Editing an antibody Fv against a Bacillales cytoplasmic protein

The target, a cytoplasmic protein from Bacillales: MIKKQAILLNQCVAQVKGNVVSDMDGEKVMLSIKNGKYYNLGKMGGVIWELIEKPISVTELVTTLISEYEVEQLQCEGQVLSFLEMLLEEELVEVK

The starting antibody Fv: VH: EVQLVESGAEVKKPGSSVKVSCKASGGKFLDDIFSWVRQAPGQGLEWMGRIFPFLGFARYAQKFQGRVTITADESTSTAYMELSSLRSEDTAVYYCAREVIESDDEPVEYWGQGTTVTVSS VL: QSALTQPASVSGSLGQSVTISCTGTSSDIGDDNAVSWYQQHPGKAPNLMIYDTNRPSGVSNRFSGSKSGNTASLTISGLQAEDEADYYCSSSISVNVDVFGGGTKLTVL

The two are predicted to dock like this:
Amino acid sequence: MIKKQAILLNQCVAQVKGNVVSDMDGEKVMLSIKNGKYYNLGKMGGVIWELIEKPISVTELVTTLISEYEVEQLQCEGQVLSFLEMLLEEELVEVK
Amino acid sequence: EVQLVESGAEVKKPGSSVKVSCKASGGKFLDDIFSWVRQAPGQGLEWMGRIFPFLGFARYAQKFQGRVTITADESTSTAYMELSSLRSEDTAVYYCAREVIESDDEPVEYWGQGTTVTVSS
Amino acid sequence: QSALTQPASVSGSLGQSVTISCTGTSSDIGDDNAVSWYQQHPGKAPNLMIYDTNRPSGVSNRFSGSKSGNTASLTISGLQAEDEADYYCSSSISVNVDVFGGGTKLTVL
Repeated sequence: MIKKQAILLNQCVAQVKGNVVSDMDGEKVMLSIKNGKYYNLGKMGGVIWELIEKPISVTELVTTLISEYEVEQLQCEGQVLSFLEMLLEEELVEVK
Repeated sequence: EVQLVESGAEVKKPGSSVKVSCKASGGKFLDDIFSWVRQAPGQGLEWMGRIFPFLGFARYAQKFQGRVTITADESTSTAYMELSSLRSEDTAVYYCAREVIESDDEPVEYWGQGTTVTVSS
Repeated sequence: QSALTQPASVSGSLGQSVTISCTGTSSDIGDDNAVSWYQQHPGKAPNLMIYDTNRPSGVSNRFSGSKSGNTASLTISGLQAEDEADYYCSSSISVNVDVFGGGTKLTVL
């Protein structure tokens, strides 16, 4: 079960700077110096991470993903929001 | 019509690994999220972890961190759970659950029939 | 060992109401934690009855969920024989990470 949503579709999200990111076999792995933790974002999580380098609305992010991948809009929205909420909880992204 | 079919029962020795499969049919595999829950005989439910096949992203319960790996294969519409360094207390029924999460609707859950894993010497 | 505490058993007579409690810490059951309830009959997989205090479509309106402070409650009104089962609460203790309560056996008298 997913925690209650804190990010809205029309809000913009962006990376929190200062994390070290590397590619490992097509997946992005991140070291948060602030949290003292490593995060494996996976392949599509890594793609999302790249897309939020600069502020982008969740709606625009989802539109980009469904134009390139075989997923339905409402489910993509739910999964993207769930992923972004996790990153927000870990202080890896910020809402603008 | 959504269905989940788990792999057959397994008997394992301590120290070995087991990999349980969960074949999904109906719906779109990448639209869904898969969770693994186990239940030892006469005991309660224990949440193990979740994968987002579209994202390639998984999260695990603290207890299983380091011993469990949850993966998904889109080409076969199958989710997997692998548990290593097996002990007798890992004897349980292992369930997969398929969750549909939409931004504007209630979640829908589908459960597999369960896979019995017995760890004995 | 569950982070969520449920009574081991509860009982009620046909047609009456029962309430099953689920208590956790403020970090495990609070305003931001989604609490769900599952019903499990012997030999069967669990079935979702309540999610974040809401009732899914297709679940009888005899089932209702509530949450106050660090306690979630499942109330079953108009008890029927088929309500005899094990009931589990679950909480999303962090984003995309869940935990189950220890379970409660409901006996219908």

The site centres on a target helix running from L74 to E89, flanked by M44 and G45, a loop around V71, and the N-terminal tail. Binder residues are marked VH or VL and numbered sequentially along each chain, not by an antibody scheme; unmarked residues belong to the target. Every structure here, and every gain, loss or neutral effect, is computed rather than measured.

Q: In round 1, would VH L55V, in CDR-H2, leave the binder binding any differently from the starting design?

A: Yes, it is predicted to bind more strongly and becomes the running best. Leucine rests against Q79 and F83, its backbone hydrogen-bonded to those of M44 and G45. Valine gives up the M44 bond but adds contact with I48 and a backbone bond to Q79. VH F54 also bonds to Q79 and VH R59 forms a salt bridge with E89, while CDR-H1 loses some contacts. The shorter side chain may let the loop settle closer to the helix.

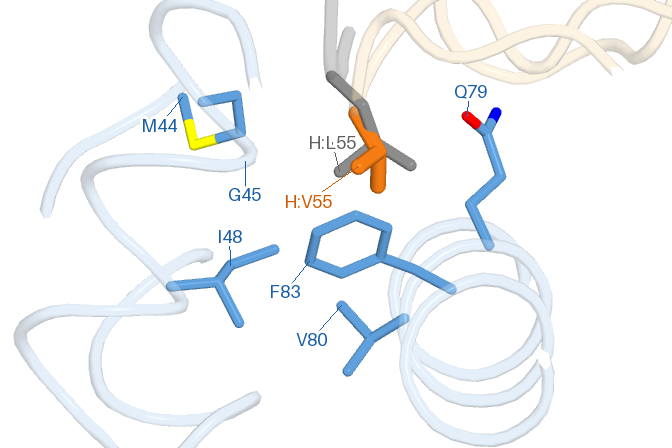
VH L55V near target M44, G45, I48, Q79 and F83, with the old side chain gray, the new one orange and the target residues blue. Here and below, any dashes link polar atoms that lie close in one sampled model; only those that persist from model to model count as bonds in the text.

Q: In round 2, is VH F57Y, in CDR-H2, expected to enhance or reduce affinity?

A: It is expected to reduce it, so phenylalanine stays. Both rings lie against S82, F83 and M86, but tyrosine's hydroxyl finds no target partner, and VH V55 loses its hold on G45 and I48. A polar group may sit poorly on this largely hydrophobic patch.

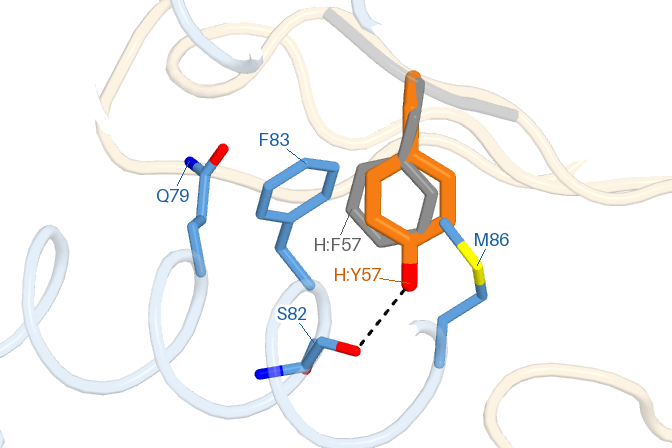
VH F57Y beside target Q79, S82, F83 and M86.

Q: For round 3, tell me if VH K28T/I101Y/D104H with VL N96G compromises binding.

A: It doesn't; predicted binding strengthens, and all four edits carry forward. In CDR-H3, VH Y101 keeps isoleucine's backbone bond to Q75 while trading contact with L74 for I2, and VH H104 grazes L74 where aspartate has no steady contact. VH K28T in CDR-H1 removes a salt bridge with E72. VL N96G in CDR-L3 removes a hydrogen bond to S82, which VL V95 now touches. Those two polar links seem dispensable here, but no single edit can take the credit.

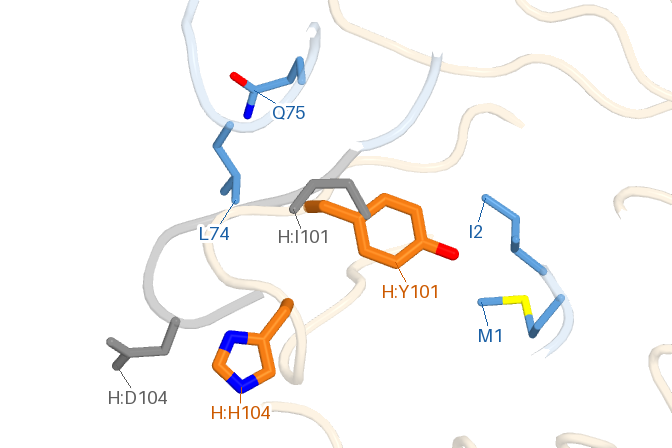
VH I101Y/D104H with target M1, I2, L74 and Q75.

Q: In round 4, could the reversal VH V55L boost affinity for the target?

A: No, it is predicted to reduce binding, and valine stays. Leucine restores the backbone bonds with M44 and G45 and still meets F83, but loses I48 and Q79. VH F54 also loses its bond to Q79, and VH F57 leaves S82. Together with round 1, this suggests that seating CDR-H2 against Q79 matters more than bonding to M44 and G45.

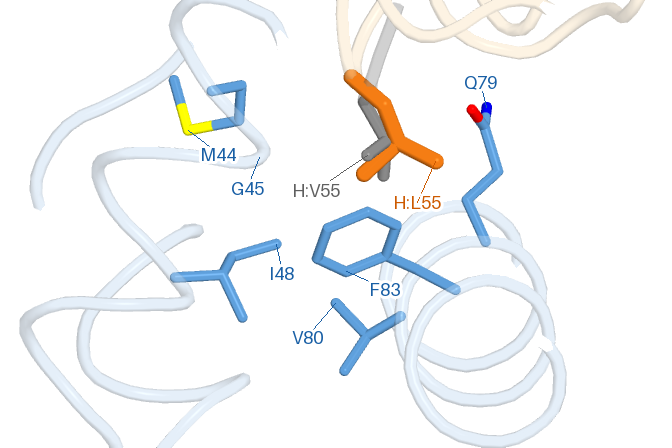
VH V55L among target M44, G45, I48, Q79 and F83.

Q: In round 5, does the VH I33T/S103K variant bind more tightly than the running best?

A: No; modelled binding is weaker, and the pair is dropped. VH I33 in CDR-H1 lightly touches I2 and Q79, and VH S103 in CDR-H3 brushes L74. Neither replacement keeps a steady contact, and this round cannot separate their effects.

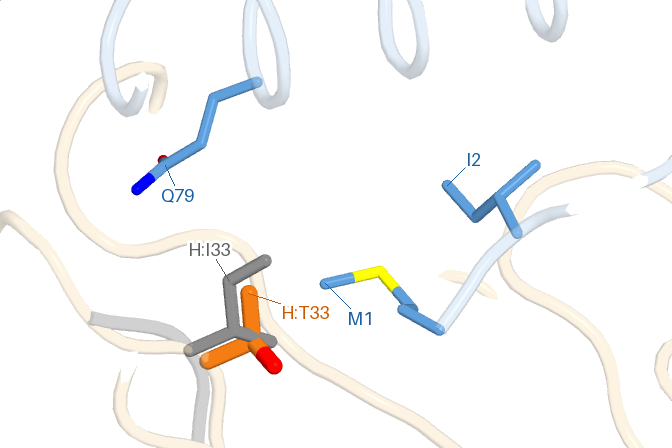
VH I33T with target M1, I2 and Q79.

Q: In round 6, would VH I33T alone make the binder bind any differently from the running best?

A: Yes, it is predicted to bind more weakly, so isoleucine stays. The faint contacts with I2 and Q79 vanish and no others change. Threonine is smaller and more polar, so it may fill this space less well. This edit could account for the loss in round 5.

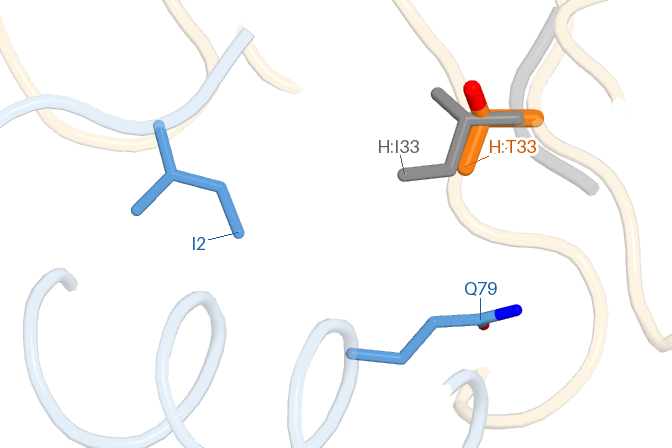
VH I33T beside target I2 and Q79.

Q: In round 7, is VH E106P, in CDR-H3, expected to raise or lower affinity?

A: It is expected to lower it and is set aside. Neither residue steadily touches the target, so contacts do not explain the result. Proline restricts the backbone and might distort the loop.

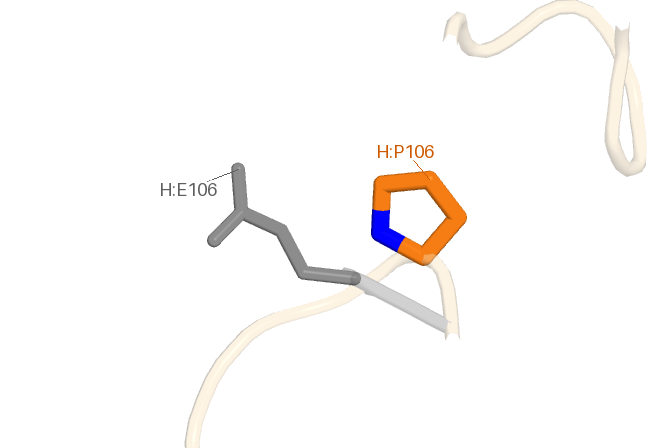
VH E106P, with no target residue close enough to draw.

Q: For round 8, tell me if VH R50A/F52Q/V55F with VL D32Y compromises binding.

A: Yes, predicted binding suffers badly, and none is kept. In the running best, VH R50 meets M1, VH F52 meets I2, Q79 and S82, and VH V55 nestles among I48, Q79 and F83. VL D32 in CDR-L1 skims K3 and K4. The variant cannot be placed reliably on the target, so its contacts are unknown. Removing one CDR-H2 ring while crowding in another is a possible cause.

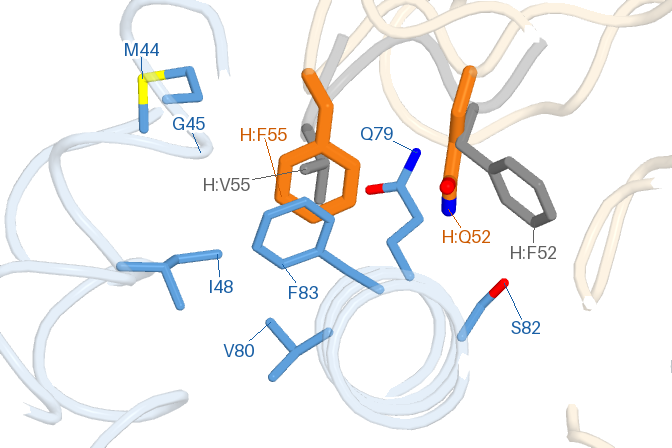
VH F52Q/V55F with target M44, I48, Q79, S82 and F83.

Q: In round 9, could VH I33R/R50Y/F57L with VL S92I boost affinity?

A: No, computed binding falls sharply, and the running best stands. VH R33 only grazes M1 and I2, and VH Y50 loses arginine's contact with M1. VH L57 keeps phenylalanine's partners, and VL I92 adds I2 to serine's M1 contact, though VL V95 leaves S82. Replacing VH I33 is a suspect after round 6, but the blame cannot be assigned.

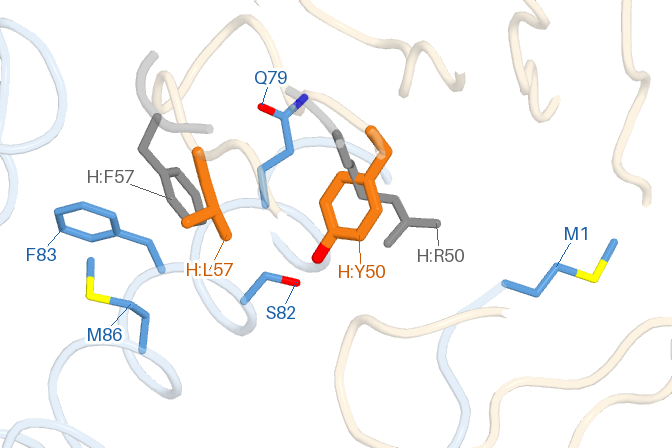
VH R50Y/F57L near target M1, S82, F83 and M86.

Q: In round 10, does the variant with VH F52M and VL D52G bind more tightly than the running best?

A: No; predicted binding is much weaker, and both are discarded. Methionine keeps Q79 and S82 but swaps I2 for M86, while VH V55 loses I48, and VH F57 and VL V95 lose S82. VL position 52, in CDR-L2, has no steady contact either way. The missing ring is therefore the likelier cause, though it is not isolated.

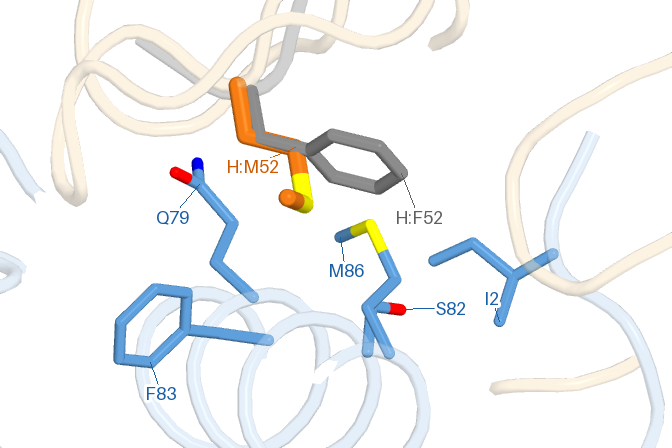
VH F52M among target I2, Q79, S82 and M86.

Q: In round 11, would VH Y101F/P107I with VL D32A/A34R change how strongly the binder binds?

A: No, predicted binding is essentially the same, and the edits are not adopted. VH F101 keeps the backbone bond to Q75 but loses I2, and VH position 107 in CDR-H3 stays clear of the target. In CDR-L1, VL A32 turns light touches into contact with K3 and a backbone bond with K4, while VL R34 brushes K4 where alanine brushes I2. Gains and losses may cancel.

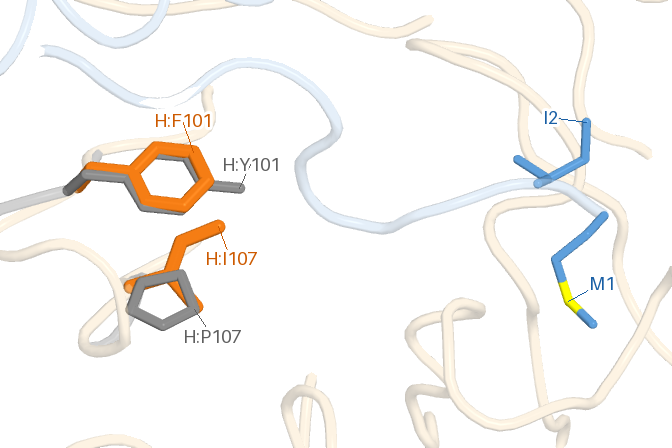
VH Y101F/P107I with target M1 and I2.

Q: In round 12, is VH I33T/Y101F expected to be affinity-enhancing or affinity-reducing?

A: It is expected to be strongly reducing and is dropped. Both positions lose touch with I2, and threonine also leaves Q79, although the backbone bond to Q75 survives. The fall exceeds that of VH I33T alone, suggesting that tyrosine's hydroxyl matters in this setting, even though round 11 tolerates its removal alongside other edits.

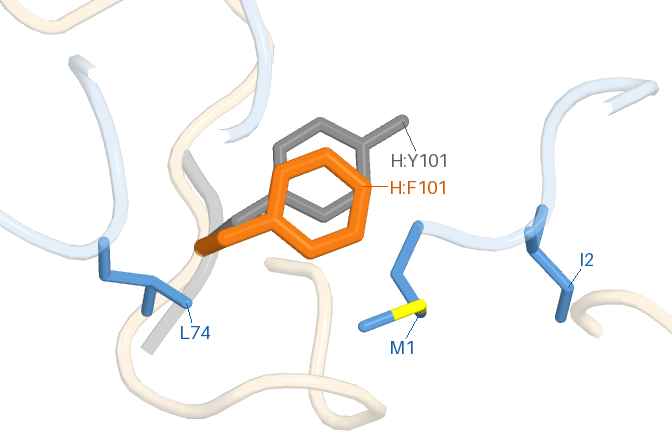
VH Y101F near target M1, I2 and L74.

Q: For round 13, tell me if VH F54Y, in CDR-H2, compromises binding.

A: Yes, modelled binding weakens, so phenylalanine remains. Its ring occupies a hydrophobic pocket formed by M44, L65, Y69 and V71. Tyrosine keeps M44, V71 and the backbone bond to Q79, but exchanges L65 and Y69 for C76. Burying an unpaired hydroxyl is costly, which may shift the ring.

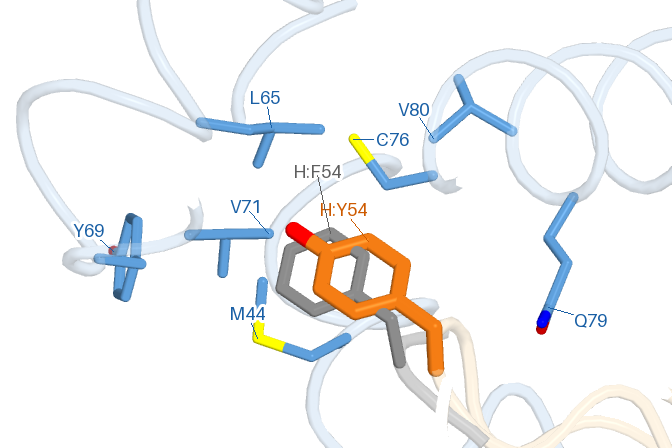
VH F54Y among target M44, L65, Y69, V71 and C76.

Q: In round 14, could VH F52H boost affinity for the target?

A: No, predicted binding drops steeply, and the edit is rejected. Histidine keeps Q79 and hydrogen-bonds to S82, but loses phenylalanine's close packing with I2 and S82. As round 10 also suggests, this position seems to need a large nonpolar ring, and a new hydrogen bond does not make up for it.

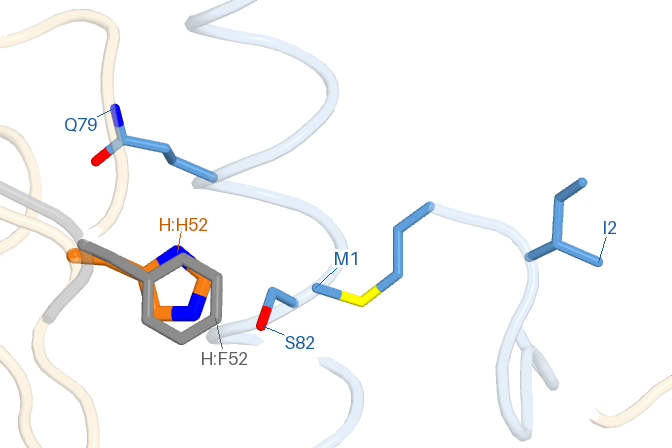
VH F52H beside target M1, I2, Q79 and S82.

Q: In round 15, does the variant with VH P107H and VL D32I bind more tightly than the running best?

A: No, computed binding is essentially unchanged, and the running best stays. Histidine, like proline, makes no steady target contact. VL I32 leans on K4, which aspartate only skims, and VL D52 gains a salt bridge with K3. As in round 11, extra contact with these lysines brings no net benefit.

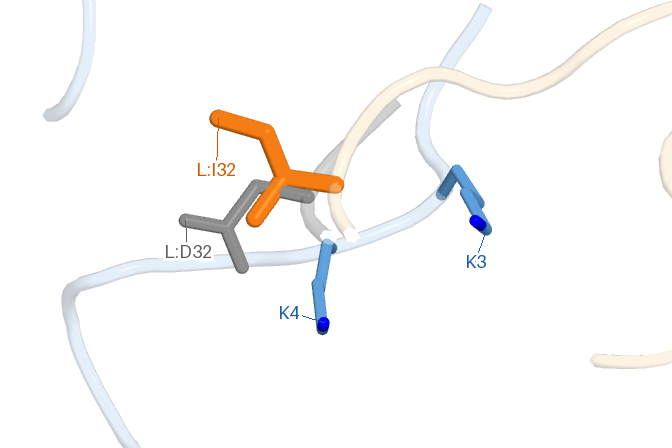
VL D32I beside target K3 and K4.

Q: In round 16, would VH D32Y/P107I leave the binder binding any differently from the running best?

A: Yes, it is predicted to bind more strongly, and both edits are kept. VH position 32, in CDR-H1, only brushes Q79 before and after, and VH position 107 still has no steady contact. Elsewhere, VH Y101 settles against L74 and Q75, VH V55 gains V80 but loses I48 and its bond to Q79, and VH R59 leaves M86. The effect may be indirect, through loop shape, and neither edit is tested alone.

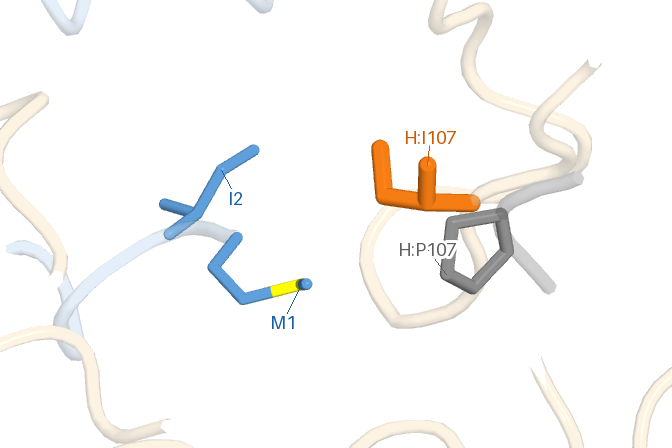
VH P107I with target M1 and I2.

The best design overall comes from round 16. It carries VH K28T/D32Y/L55V/I101Y/D104H/P107I and VL N96G, has a confidently modelled interface, and is predicted to bind far more strongly than the start.

Its sequence: VH: EVQLVESGAEVKKPGSSVKVSCKASGGTFLDYIFSWVRQAPGQGLEWMGRIFPFVGFARYAQKFQGRVTITADESTSTAYMELSSLRSEDTAVYYCAREVYESHDEIVEYWGQGTTVTVSS VL: QSALTQPASVSGSLGQSVTISCTGTSSDIGDDNAVSWYQQHPGKAPNLMIYDTNRPSGVSNRFSGSKSGNTASLTISGLQAEDEADYYCSSSISVGVDVFGGGTKLTVL

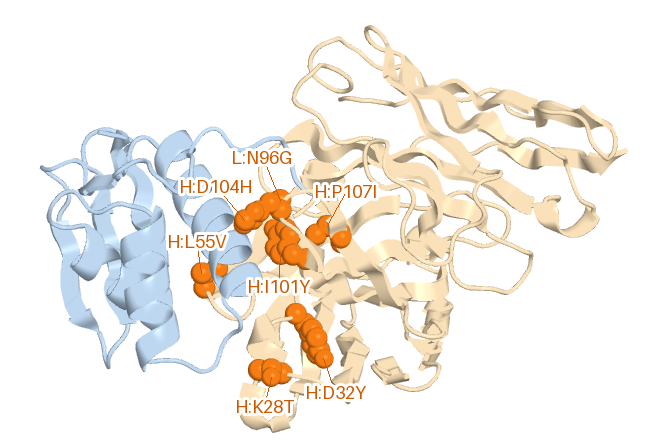
The whole final complex, with the target pale blue, the binder pale orange and side chains that differ from the start as orange spheres.

The predictions favor a hydrophobic CDR-H2 seated against the target helix around Q79, S82 and F83. That means phenylalanine at VH 52 and VH 57, another at VH 54 in the pocket lined by M44, L65, Y69 and V71, and compact valine at VH 55. Around this core they favor isoleucine at VH 33 and tyrosine at VH 101, beside L74 and Q75, while VL S92 and VL V95 cover the tail and the helix. The other retained edits are supported only in combination.

They argue against adding hydroxyls at VH 54 or VH 57, putting a polar or flexible side chain at VH 52, enlarging VH 55, making VH 33 polar, or placing proline at VH 106. Extra contacts with target K3 and K4 appear to offer little, and a snug nonpolar fit in CDR-H2 seems worth more than an added hydrogen bond.